A protein surface that mixes charged side chains with exposed aliphatic and aromatic ones poses a double problem: a binder must cover the nonpolar groups while compensating any polar group that it strips of water. The target here, a bacterial HEPN domain-containing protein, presents such a surface. All structures and binding effects described below come from computation rather than measurement.

The target sequence is: MDREEYERWLAQAKHTLASAERDAEEGDYDWASFKAQQAGEYALKGLLRGLGQAAHGHSLKRLLSVLEGTGVAIPPELLESAQELDIHYVPARYPDAYPEGSPFEFYNAKRAREALEAARRILTWVEDAWRAL

The starting design, a 78-residue minibinder, is: SSLEELRRHMYRMGERIIADYEREHGRTPTQEEALAFQLKKGVARKAEKLGGEENVSPEQREYLDDIFQIILDVAYGQ

This is the structural model for those sequences.
């Protein structure tokens, strides 16, 4: 197990989540939701790299699938949180994803709060999974 | 409140991908076929903007693959 890789990626995840929380406080709900997804990505990559696994891509669902293949049990609620967060990756990275409106129009305080909660669930789960190793 | 409007928008995008495949191939794609089809189109579009296929990096291809997979997961109910 590579504790140093795990700790580096988890520190980045926590830093990113803190930045997402500040964006939400300032009303930047689209950025908060995107950064929540990014924080989840960094946390899952930290766990994978800590286990000595390759960690590619930006989909949390795909990263959880890789993790499940190592023998780690993935709770259904965690999978739901990952799927929810992945939706926020699309508007931020692919502008053509919104042919019928501007991306920011789909975001408000409630959606940002939900994204932050999902990211916190993923970070907490990753920390618990690491401690159990 | 839910992400229903955003999910509905992703669903419409996935349905457009499926319809384009059906128009070109005359049958309904599997999710894997739809992904490969749309990824090829997305890479070609990116290459045109960047002045050639050699200018599309592995990282840019990985983004497009993840984006289209997320869209198609919504459309196929995954």
């Amino acid at each position: 197990m590579d504790r140093e890789e795990y700790e580096r990626w988890l520190a980045q995840a926590k830093h990113t989540l803190a930045s997402a929380e500040r964006d939400a406080e300032e009303g930047d709900y689209d950025w908060a939701s995107f950064k929540a997804q990014q924080a989840g990505e960094y946390a899952l990559k930290g766990l994978l790299r800590g286990l000595g696994q390759a960690a590619h891509g930006h989909s949390l669902k795909r990263l959880l699938s890789v993790l499940e293949g190592t023998g780690v049990a993935i709770p259904p609620e965690l999978l739901e949180s990952a799927q929810e967060l992945d939706i926020h990756y699309v508007p931020a990275r692919y502008p053509d994803a919104y042919p019928e409106g501007s991306p920011f129009e789909f975001y408000n305080a409630k959606r940002a709060r939900e994204a932050l909660e999902a990211a916190r669930r993923i970070l907490t789960w990753v920390e618990d999974a690491w401690r159990a190793l | 409140s839910s992400l229903e409007e955003l999910r509905r928008h992703m669903y419409r995008m996935g349905e457009r991908i499926i319809a384009d495949y059906e128009r070109e191939h005359g049958r309904t794609p599997t999710q894997e076929e739809a992904l490969a089809f749309q990824l090829k189109k997305g890479v070609a579009r990116k290459a045109e903007k960047l002045g050639g296929e050699e200018n599309v990096s592995p990282e840019q291809r990985e983004y497009l693959d993840d984006i289209f997979q997320i869209i198609l997961d919504v459309a196929y109910g995954q």

The binder meets the target with its first and third helices. Each mutant is made from the running best, initially the starting design, and compared with it.

The first change is Q69Y in helix 3, where the glutamine lies against target R62 and hydrogen-bonds to it. Set against the running best, the mutant is predicted to bind much more tightly. The tyrosine gives up the hydrogen bond but touches both S59 and R62 of the target. Elsewhere, binder S2 gains a hydrogen bond to target N108, and binder D73 settles against target K61. The broad ring probably covers this surface better than the flexible amide. Q69Y is carried forward.

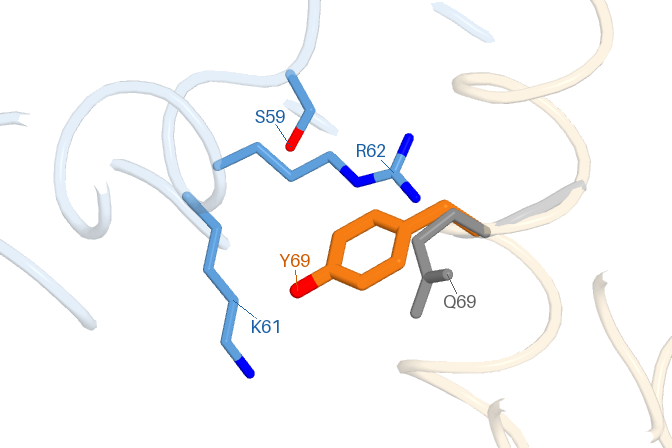
Q69Y near target S59, K61 and R62, with the old side chain in gray, the new one in orange and target residues in blue. The close-ups each come from a single predicted structure, whose polar contacts are dashed; the text goes by what most predictions agree on, which may be fewer bonds.

M10I alters a helix 1 methionine that rests on target I87, V90 and P91. When it is introduced, the modelled complex is about as tight as before. Isoleucine keeps the first two contacts and loses the proline, while binder M13 picks up target Y94. A shorter hydrophobic side chain seems adequate, but M10 stays.

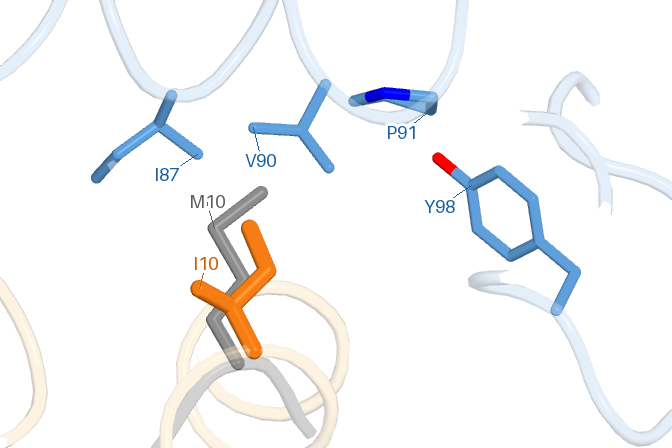
M10I beside target I87, V90, P91 and Y98.

I70L rearranges a helix 3 side chain that sits against target D86, Y89 and V90. In the predictions, this binder falls far short of the running best. No reliable bound arrangement emerges, so there are no new contacts to inspect. Because leucine is an isomer of isoleucine, the result suggests that shape matters here beyond hydrophobicity. I70 is kept.

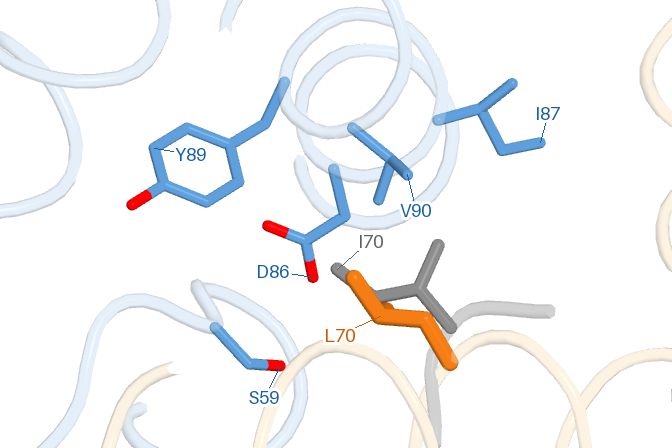
I70L among target S59, D86, I87, Y89 and V90.

D65E lengthens a helix 3 acid that forms a salt bridge with target R62. After this change, the binder is expected to lose affinity relative to the running best. Glutamate makes the same salt bridge, so the contacts do not explain the loss, although a longer chain may cost more to hold in place. D65 is kept.

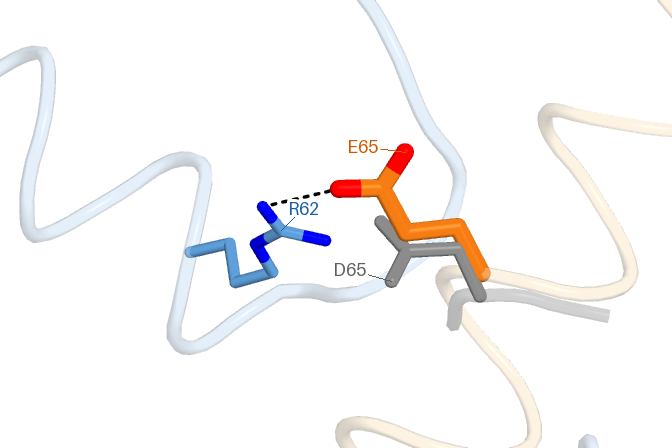
D65E next to target R62.

M10W puts an indole in place of the methionine that meets target I87, V90 and P91. For predicted binding, the change is harmful. Tryptophan retains these partners and adds target A97 and Y98, but its rigid bulk may fit awkwardly. A wider reach need not mean a better fit, and M10 remains.

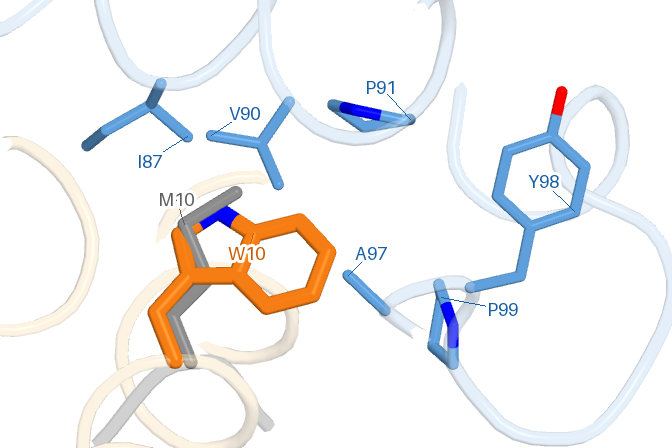
M10W with target I87, V90, P91, A97, Y98 and P99.

I71W replaces a helix 3 isoleucine in contact with target V90 and Y94. Compared with the running best, the mutant is computed to bind far more weakly. The ring touches target Y94 and A97 but leaves V90. Binder M13 also loses target A97, and binder I67 loses target R93, suggesting that the indole disturbs the surrounding fit. I71 is retained.

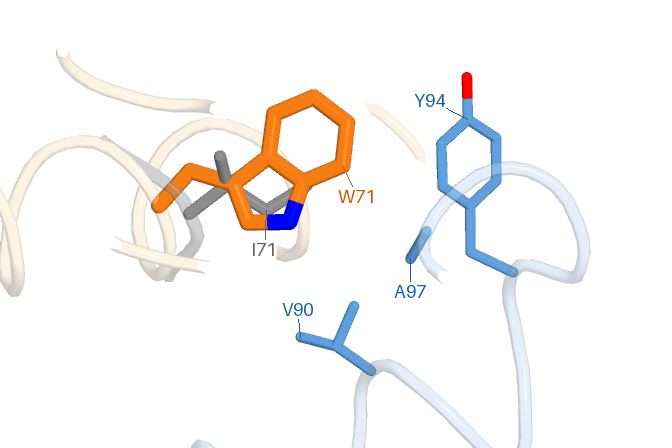
I71W beside target V90, Y94 and A97.

Q78S shortens the binder's C-terminal loop residue, which has no persistent partner on the target. With serine introduced, the predicted complex is essentially no tighter or weaker. Serine likewise makes no lasting contact, and the hydrogen bond from binder S2 to target N108 disappears at no evident cost. The position appears to lie outside the interface, and Q78 stays.

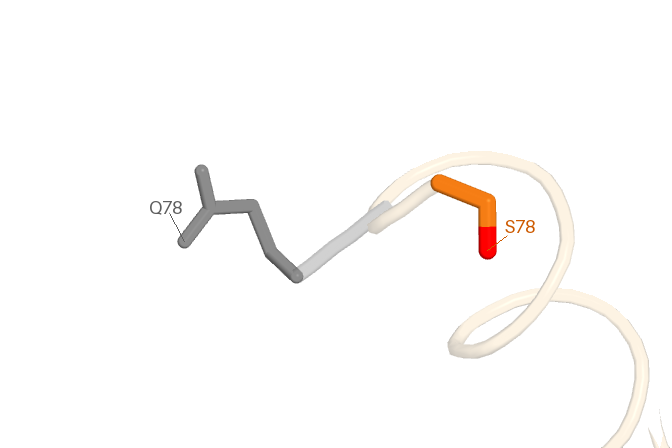
Q78S, with the old binder laid onto the new pose and no target residue near enough to draw.

L3F makes an aromatic residue of the helix 1 leucine that leans on target E84 and R111. As modelled, the binder performs like the running best. Phenylalanine holds both contacts and adds target I87, so this end of the helix seems to have room for a ring without rewarding it. L3 remains.

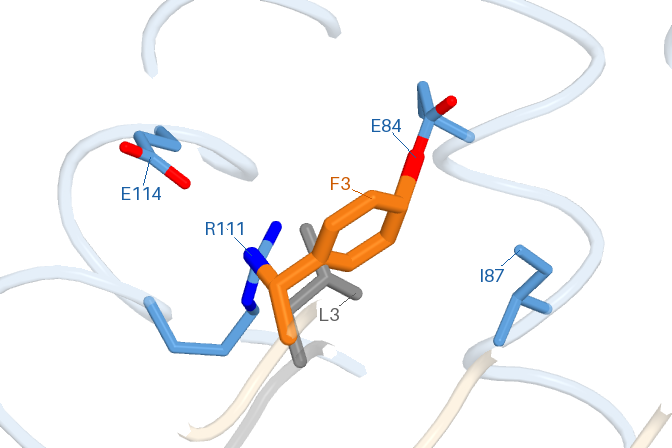
L3F near target E84, I87, R111 and E114.

I71H places a polar ring where isoleucine touches target V90 and Y94. After the change, the binder shows a loss in computed affinity. Histidine meets the same residues, while binder M13 loses target A97. As with tryptophan, a flat ring probably suits this spot less well than a compact aliphatic group, and burying polar nitrogens may add a cost. I71 is kept.

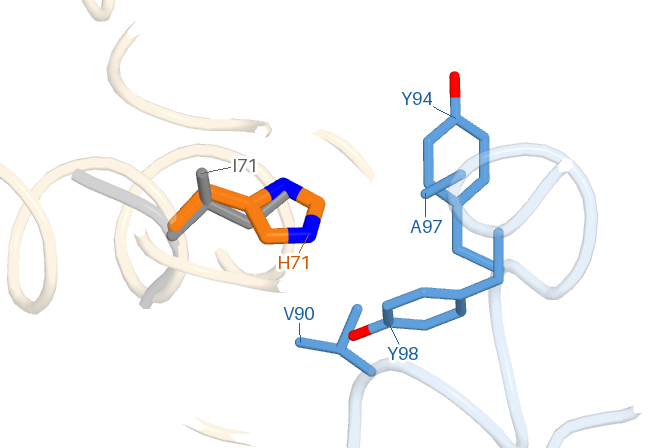
I71H with target V90, Y94, A97 and Y98.

Y63E substitutes an acid for the helix 3 tyrosine lying against target H58 and R93. For predicted binding, the change is highly beneficial. Glutamate forms a salt bridge with target R93 and a hydrogen bond with target Y89, nestling against both. The contact with target H58 is lost, as is the bond from binder S2 to target N108. The likely advantage is that a single carboxylate satisfies both a positive charge and a neighboring hydroxyl. Y63E joins Q69Y in the running best.

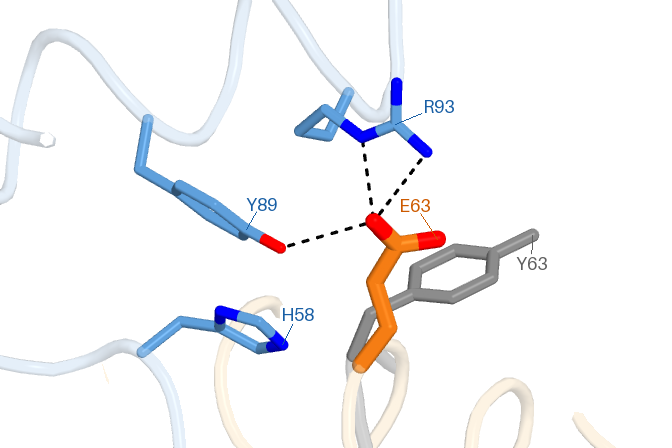
Y63E beside target H58, Y89 and R93.

D66E extends a helix 3 aspartate that touches target G57 and H58, hydrogen-bonds to the backbone of that histidine and pairs with target R62. Against the running best, the mutant is predicted to bind more weakly. Glutamate preserves these interactions and adds a hydrogen bond to the backbone of target S59, while binder I67 gains target V90. The contacts do not account for the loss; the extra methylene may introduce strain. D66 stays.

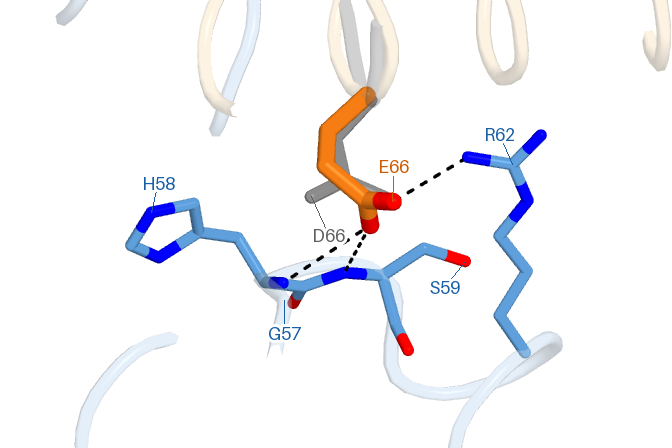
D66E alongside target G57, H58, S59 and R62.

E5W replaces a helix 1 glutamate that only grazes target F106. When tryptophan is introduced, the computed strength of the complex is about the same. The ring lies against target Y98 and F106, but binder S2 trades its hydrogen bond to target R111 for one to target E114, and binder L3 loses target I87 and R111. Gains and losses plausibly cancel, and E5 is retained.

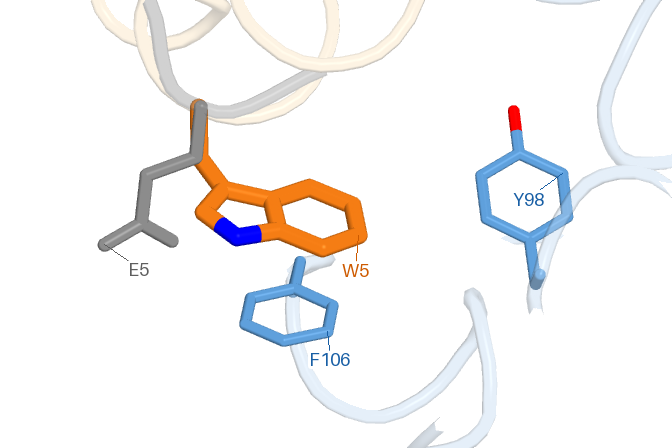
E5W near target Y98 and F106.

I70R puts a long, charged side chain where isoleucine meets target D86, Y89 and V90. The binder is predicted to underperform the running best by a wide margin. Its placement on the target is too uncertain to assign contacts. Arginine might seem a partner for target D86, but this result and that for leucine together suggest a closely fitted site. I70 remains.

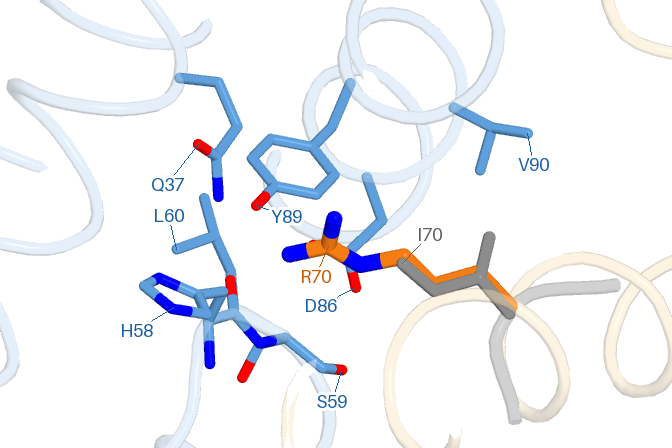
I70R amid target residues including H58, S59, D86, Y89 and V90.

D65L removes the charge from the aspartate paired with target R62. After this change, the binder is expected to show a large loss in affinity. Leucine still touches the arginine but cannot form a salt bridge. Since glutamate costs less, charge appears to be the first requirement here and length the second. D65 is kept.

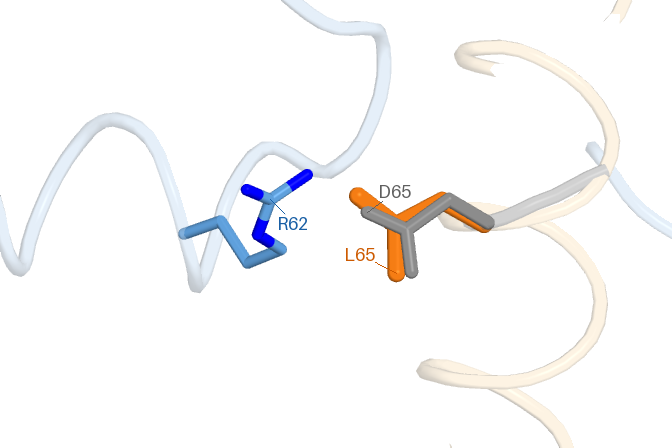
D65L next to target R62.

L3K introduces a positive charge at the leucine that now contacts target I87 and R111. For modelled binding, the change is inconsequential. Lysine touches target E84 and R111, and its backbone hydrogen-bonds to that arginine, although like charges come close together. Binder L6 loses target I87, binder I67 gains target V90, and binder D73 hydrogen-bonds to target Q83. These effects may offset one another, and L3 stays.

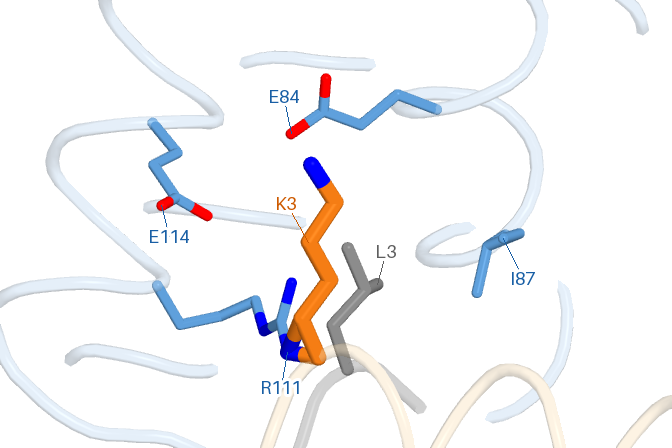
L3K with target E84, I87, R111 and E114.

I67F enlarges a helix 3 isoleucine seated against target Y89, R93 and Y94. Relative to the running best, the mutant is predicted to bind more weakly. Phenylalanine contacts target V90 and Y94 instead. Binder E63 loses its hydrogen bond and its other contact with target Y89, and binder F68 loses target Y94, so the ring probably unsettles its neighbors. I67 is retained.

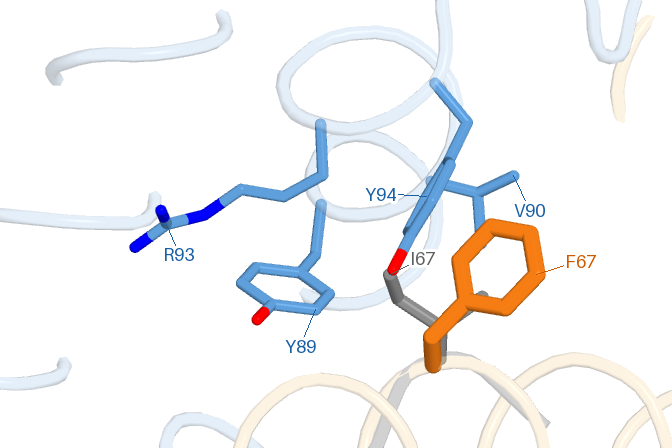
I67F among target Y89, V90, R93 and Y94.

The best design overall carries Q69Y and Y63E, and is predicted to bind far better than the start, in a confidently modelled interface. Its sequence is: SSLEELRRHMYRMGERIIADYEREHGRTPTQEEALAFQLKKGVARKAEKLGGEENVSPEQREELDDIFYIILDVAYGQ

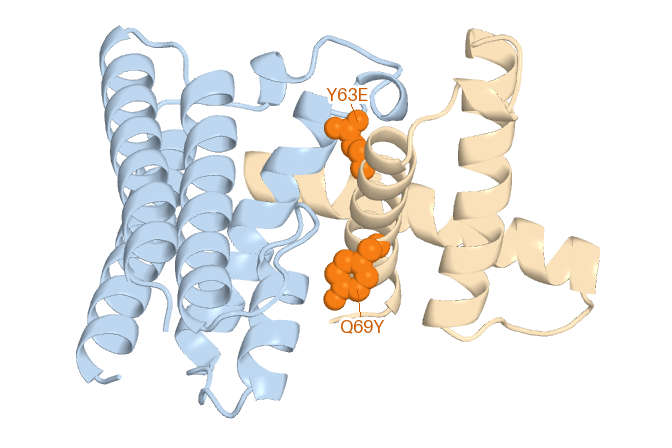
The whole final complex, with the target in pale blue, the binder in pale orange and the side chains from Y63E and Q69Y as orange spheres.

The predictions favor a binder whose third helix combines compact hydrophobic side chains with well-placed acids. Isoleucines at binder positions 67, 70 and 71 cover the target patch around Y89, V90 and Y94. Glutamate at 63 engages target R93 and Y89, short aspartates at 65 and 66 pair with target R62, and tyrosine at 69 lies across target S59 and R62.

Helix 1, which covers target I87, A97 and Y98, appears more tolerant: positions 3 and 5 accept the replacements tried, and position 10 takes a medium-sized hydrophobic residue. The predictions argue against tryptophan at 10, rings at 67 or 71, leucine or arginine at 70, longer acids at 65 or 66, and loss of the charge at 65. Across this site, they favor matched shape and charge over simply touching more of the target.